# A nanobody against the helical surface of uL29

The nanobody covers a helical face of large ribosomal subunit protein uL29, where lysines and arginines surround exposed leucine and isoleucine side chains. All structures and binding effects described here are model predictions, and experiments might show otherwise.

Target sequence: MAETKKTAKAAVVKTVDDLKKELAEKRNDLLQAKRSRAAGELVNPKALRSLRKDIARLLTQINEKESK

Starting nanobody: ELQLVESGGGLVQAGGSLTVSCAASGDLSRYFMVGWSRQAPGKERELVAEIYNNGIIVYADTVKGRFTISRDNAKNTLYLQMNSLKPEDTAMYYCAADRFGDDDDDLDHWGQGTQVTVSG

Backbone model:
């Protein structure tokens, strides 16, 4: 019997395709935020840093699944 | 400060092919990720393709199988080869390069864009 990880948010195992979709979403969010900053809008620097860290973690997860 | 200049855009008929380029003033091989995005009039900006320094490539679902991202480190140039073009691919195409460092958490570089128009 597989043990369930104790998390507040996730009960679903993510596939590589799911991870790549999430990566693309966070990359779009980061690109939108960077475009807004370049246009002179206020952008929270911690939000940008958080997005970049999420992206790096997704890349690590994808790389582990694809590298076998 | 990194400078990015896109070129190669133009008018092309549906079903045709076009390659856009992004010339960088600095060494692209030192960037954590490089990529392309696009924005059509009246639509949200969307990711098209990106290459990460670990070799992972990500494409938007709308362009998978038709577009190919690549880079030439000797020329500091990023490419997007677009095949089987559709009118919905009409957009301003932007390249970007992003350095991922612990000490500096944000280097945002993007170009002015190159227009791709697909007619037919």
């Amino acid at each position: 019997m597989a043990e369930t990880k104790k998390t507040a948010k996730a009960a679903v195992v993510k596939t590589v395709d799911d991870l790549k979709k999430e990566l693309a979403e966070k990359r779009n969010d980061l690109l939108q935020a960077k475009r807004s900053r370049a246009a002179g809008e206020l952008v929270n620097p911690k939000a940008l840093r958080s997005l970049r860290k999420d992206i790096a973690r997704l890349l690590t997860q994808i790389n582990e699944k694809e590298s076998k | 400060e990194l400078q990015l200049v896109e070129s190669g855009g133009g008018l092309v008929q549906a079903g045709g092919s076009l390659t856009v380029s992004c010339a960088a003033s600095g060494d692209l091989s030192r960037y954590f990720m490089v990529g392309w995005s696009r924005q059509a009039p009246g639509k949200e900006r969307e990711l098209v393709a990106e290459i990460y320094n670990n070799g992972i490539i990500v494409y938007a679902d709308t362009v998978k199988g038709r577009f190919t991202i690549s880079r030439d480190n000797a020329k500091n140039t990023l490419y997007l080869q677009m095949n089987s073009l559709k009118p919905e691919d009409t957009a301003m195409y932007y390249c970007a390069a992003d350095r991922f460092g612990d000490d500096d958490d944000d280097l945002d570089h993007w170009g002015q864009g190159t227009q791709v128009t697909v007619s037919g």

Numbering runs sequentially along each chain, not by an antibody scheme. Initially, binder E50 and D98 form salt bridges with target R27, and D98 also reaches target K34 and R52. Binder F32, Y52 and I56 gather around target L59.

## CDR3 and the edge of the basic patch

The first variant, D to W at position 105 in CDR3, is predicted to be neutral. The aspartate has no stable partner, and the tryptophan only grazes target K34. Contacts appear with target K20 and K21, while binder D106 loses its salt bridge to K34.

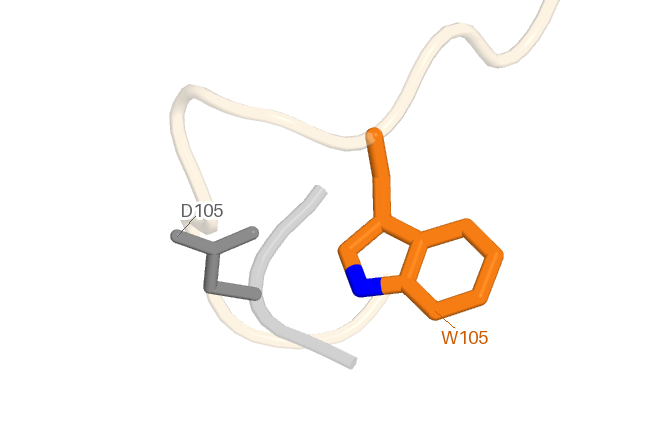
D to W at position 105, with the old side chain gray and the new orange; target residues, blue elsewhere, are too distant to appear. These views use one predicted model apiece and draw its polar contacts as dashes; the discussion ignores those that don't recur across predictions.

Combining M to Q at position 33 in CDR1 with D to Y at position 105 leaves predicted binding about the same. Glutamine trades packing against target R27 for a hydrogen bond, perhaps an even exchange, and the tyrosine hardly reaches target K34.

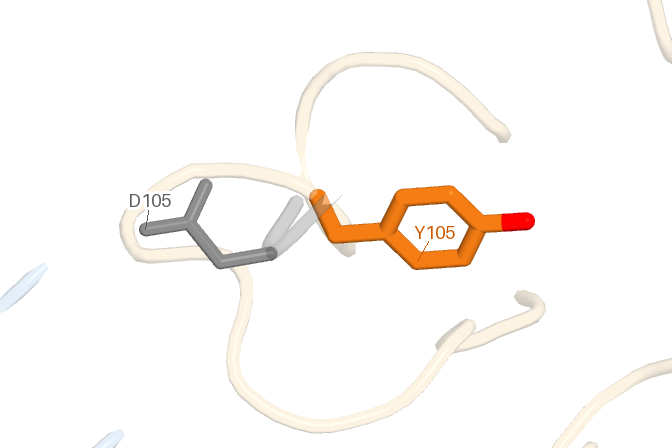
D to Y at position 105, with no target residue near enough to draw.

## Around target R27 and K34

N to D at position 54 in CDR2, together with D to R at position 98 in CDR3, is predicted to impair binding. No reliable pose emerges. Binder N54 only skims target L59 and N63, whereas D98 sits among positive charges, so repulsion of the arginine is a plausible cause, though neither change is isolated.

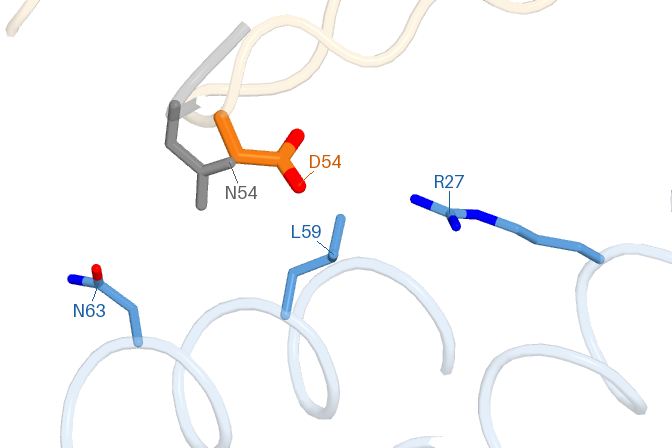
N to D at position 54, with target R27, L59 and N63.

Y to R at position 52 with L to D at position 107 is expected to reduce affinity. Binder Y52 lies against target L23, R27 and L59 and hydrogen-bonds to R27, while binder L107 scarcely meets target K34. The variant cannot be placed confidently, but exchanging an aromatic ring for a positive charge beside R27 may contribute.

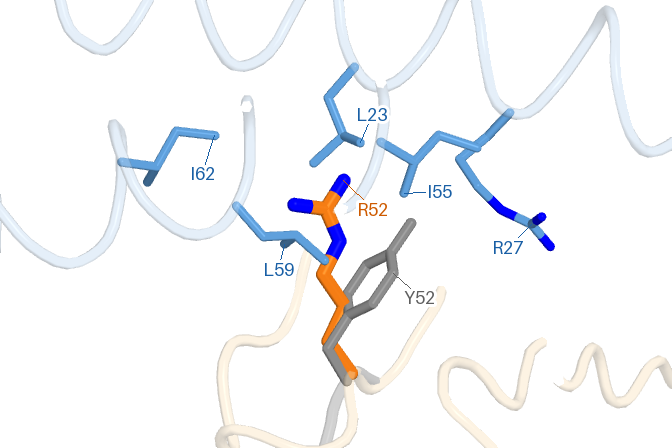
Y to R at position 52, overlaid on the earlier pose, with target L23, R27, I55, L59 and I62.

The pair D to E at position 106 and D to Y at position 108 is predicted to be neutral. Previously unengaged, position 108 now hydrogen-bonds to target R27 and rests against L31 and K34. Binder residues 98 and 106 both lose their salt bridges to K34, however, which may cancel the gain.

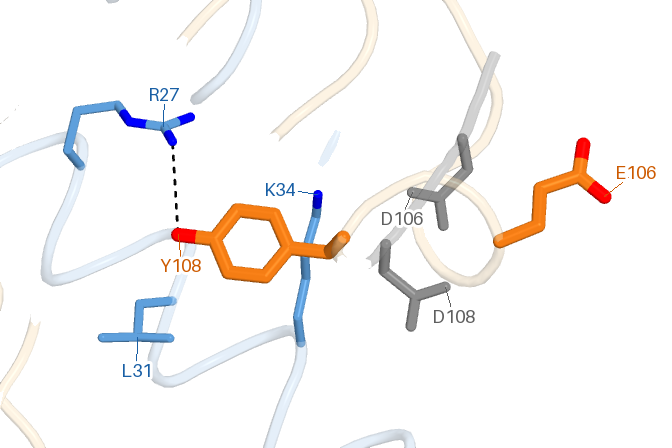
D to E at position 106 and D to Y at position 108, with target R27, L31 and K34.

Expected affinity also holds steady with D to Q at both positions 105 and 108. Aspartates without stable partners become glutamines that merely brush target R37 and K34. The starting nanobody remains the best design so far.

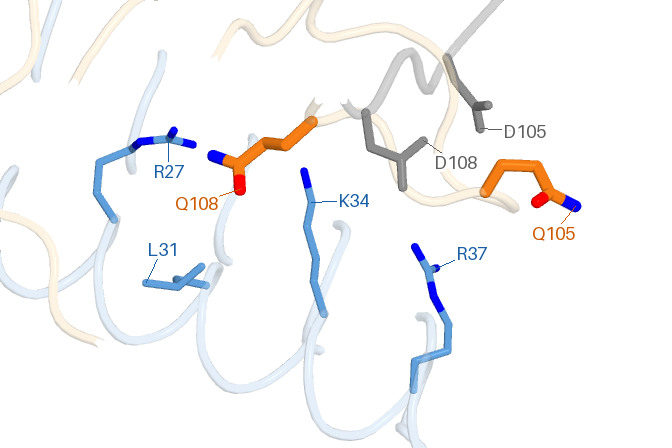
D to Q at positions 105 and 108, with target R27, L31, K34 and R37.

D to E at position 98 is predicted to strengthen binding greatly. Glutamate keeps the salt bridges to target R27 and K34 and gives up the one to R52. Elsewhere, binder I57 gains a backbone hydrogen bond to target K20, and binder W110 settles against target L31. The extra methylene may let the charges pair while the nanobody seats more comfortably. This change is carried forward.

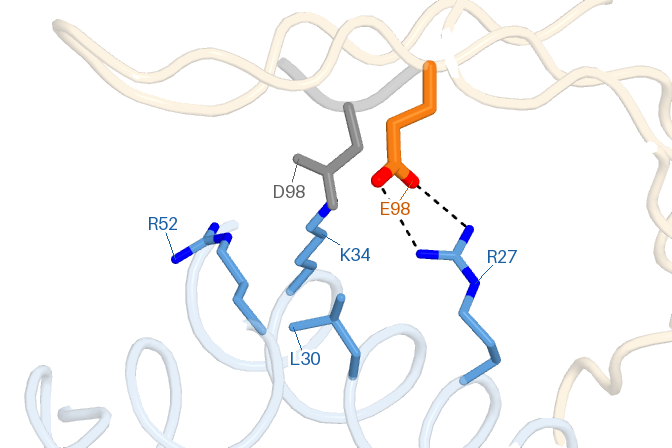
D to E at position 98, with target R27, L30, K34 and R52.

## CDR1, CDR2 and the hydrophobic patch

M to Y at position 33 with I to L at position 56 is predicted to weaken binding sharply. The tyrosine makes fuller contact with target R27, but where isoleucine covers target L59, I62 and N63, leucine retains only I62. Hydrogen bonds from binder Y52 and I57 also disappear. Shape at position 56 may matter, although either change could be responsible.

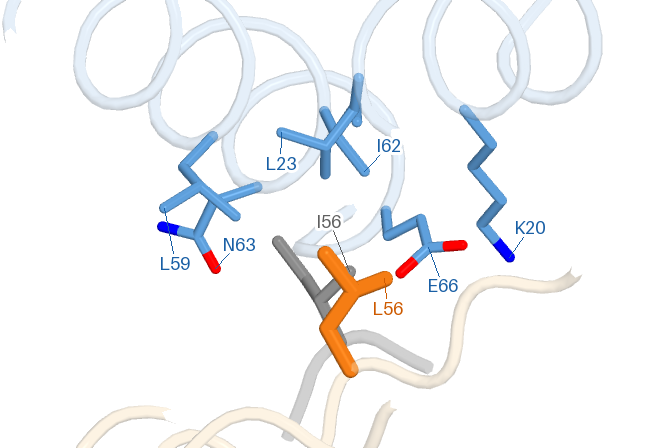
I to L at position 56, with target residues including L59, I62 and N63.

On its own, I to R at position 56 is predicted to be strongly deleterious. Arginine keeps contact with target I62, hydrogen-bonds to N63 and S67 and forms a salt bridge with E66, yet it leaves L59. These polar bonds, which compete with water, apparently cannot replace the isoleucine's nonpolar fit.

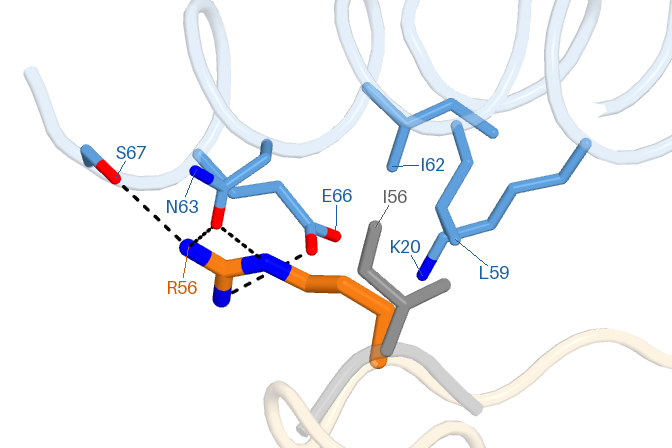
I to R at position 56, with target K20, L59, I62, N63, E66 and S67.

F to Y at position 32 with V to I at position 58 is predicted to improve binding. Isoleucine adds target A24 to the valine's contacts with K20 and L23. Meanwhile, binder residue 32 eases away from target L59, and binder Y52 from target L23. Broader packing at position 58 is a likely but unproven explanation. Both changes join E98 in the best design so far.

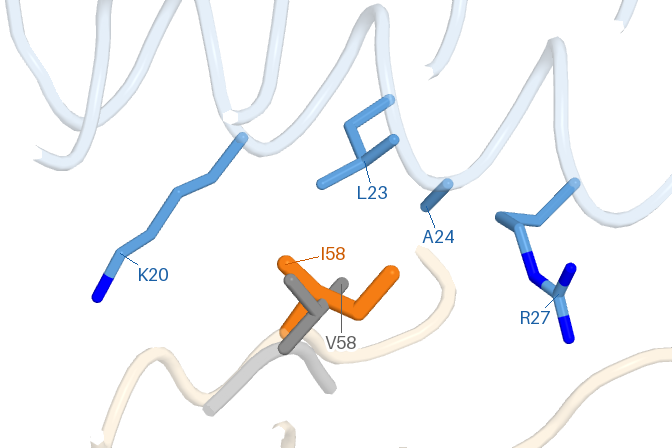
V to I at position 58, with target K20, L23, A24 and R27.

## The loops across both patches

Y to V at position 32 with E to D at position 98 is expected to reduce affinity. Valine loses the tyrosine's faint contact with target L59, while either acid pairs with target R27. These contacts explain little, though the result agrees with the earlier preference for glutamate.

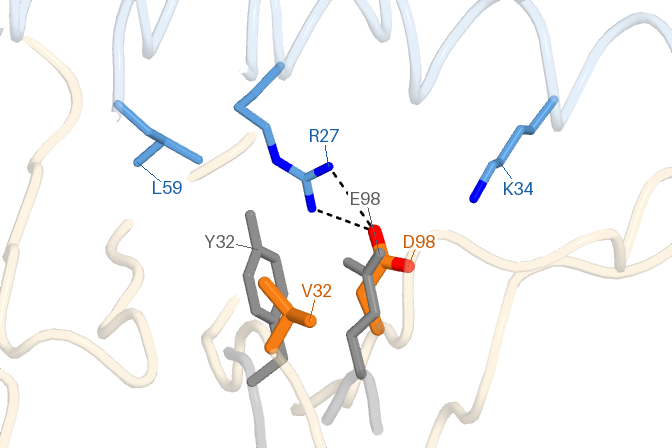
Y to V at position 32 and E to D at position 98, with target R27, K34 and L59.

D to Y at position 105, now made alone, is predicted to be neutral. In this background the aspartate forms a salt bridge with target R37, which the tyrosine only grazes, suggesting that the bridge contributes little.

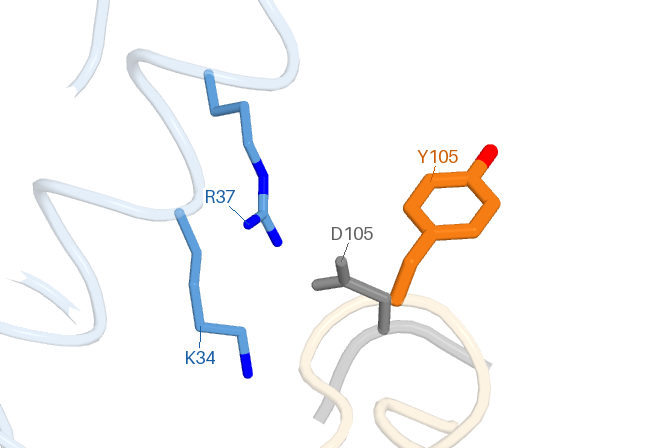
D to Y at position 105, with target K34 and R37.

I to H at position 56 is predicted to impair binding severely. Histidine keeps target I62 and hydrogen-bonds to N63 and E66, but binder K64 loses its salt bridge to target D17. Like leucine and arginine, histidine gives up target L59, which points to that contact as a shared cause.

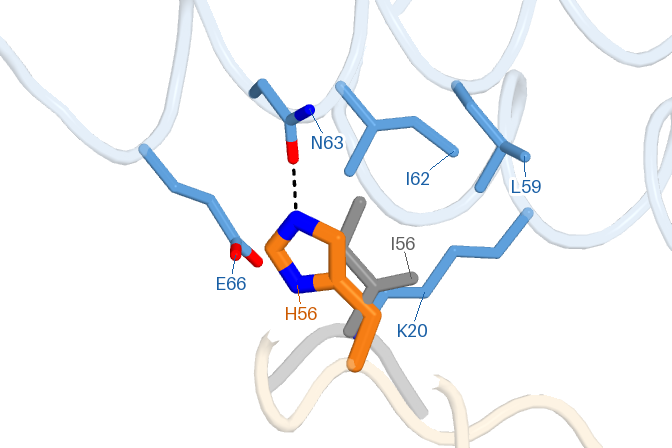
I to H at position 56, with target K20, L59, I62, N63 and E66.

With Y to D at position 32, predicted binding is essentially unchanged. The marginal contact with target L59 vanishes, while binder Y52 regains target L23 and binder D106 pairs with target K34 and R52. The ring at position 32 seems dispensable here, but the change is not kept.

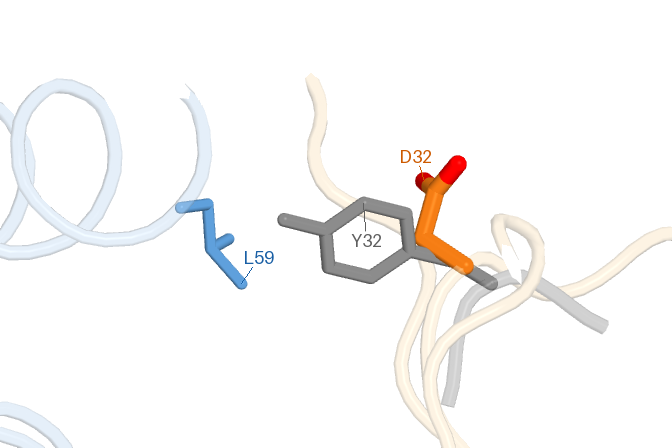
Y to D at position 32, with target L59.

E to G at position 50 with I to N at position 56 is predicted to be highly deleterious. Glycine removes the carboxylate that pairs with target R27, and asparagine replaces the hydrocarbon facing target L59 and I62 with a polar amide. No dependable pose results, and the two effects cannot be separated.

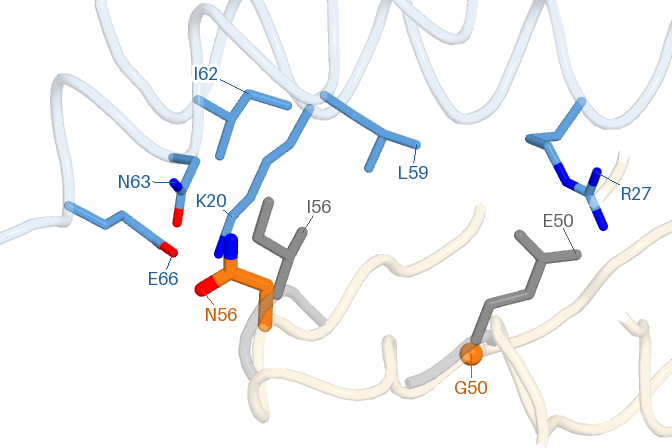
E to G at position 50 and I to N at position 56, overlaid on the earlier pose, with target residues including R27, L59 and I62.

Y to F at position 52 with D to Y at position 105 is expected to enhance affinity. Phenylalanine keeps target L59 and lies against R27 instead of hydrogen-bonding to it, and binder I58 also reaches R27. Position 105 exchanges its salt bridge to target R37 for packing along K34, R35 and A38, with a hydrogen bond to R35. Since Y105 alone is predicted to be neutral, the gain appears to need F52, either by itself or in cooperation with the tyrosine. Both changes are kept.

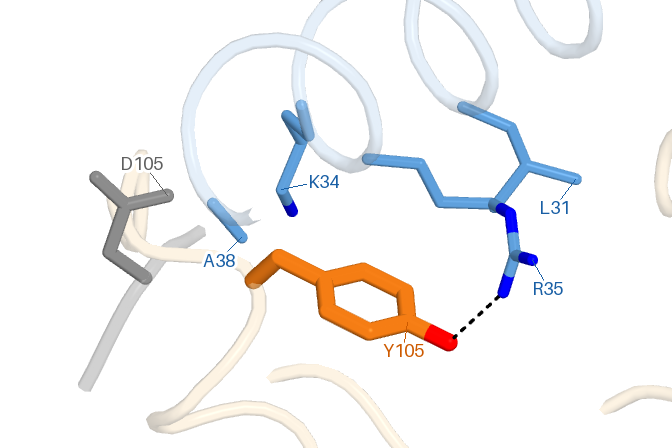
D to Y at position 105, with target L31, K34, R35 and A38.

## The interface as a whole

The best design overall carries Y32, F52, I58, E98 and Y105. Its interface is modelled with confidence, and it is predicted to bind far more strongly than the starting nanobody.

Final sequence: ELQLVESGGGLVQAGGSLTVSCAASGDLSRYYMVGWSRQAPGKERELVAEIFNNGIIIYADTVKGRFTISRDNAKNTLYLQMNSLKPEDTAMYYCAAERFGDDDYDLDHWGQGTQVTVSG

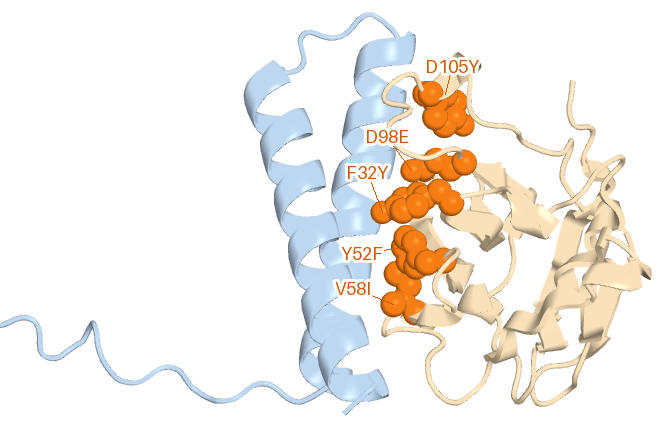
The final complex, with the target pale blue, the binder pale orange and side chains that differ from the start as orange spheres.

The predictions favor acidic side chains facing target R27 and K34, namely E50 and especially glutamate rather than aspartate at binder position 98. On the nonpolar surface, they favor isoleucine at position 56 against target L59 and I62. Paired changes also support isoleucine at position 58 along target K20 to R27, and phenylalanine at position 52 combined with tyrosine at 105. Positions 32 and 108 appear more tolerant.

The clearest thing to avoid is replacing binder I56, even when the substitute adds hydrogen bonds or a salt bridge. Arginine at position 52 or 98 and loss of the acid at position 50 also look unfavorable, although each appears only alongside another change.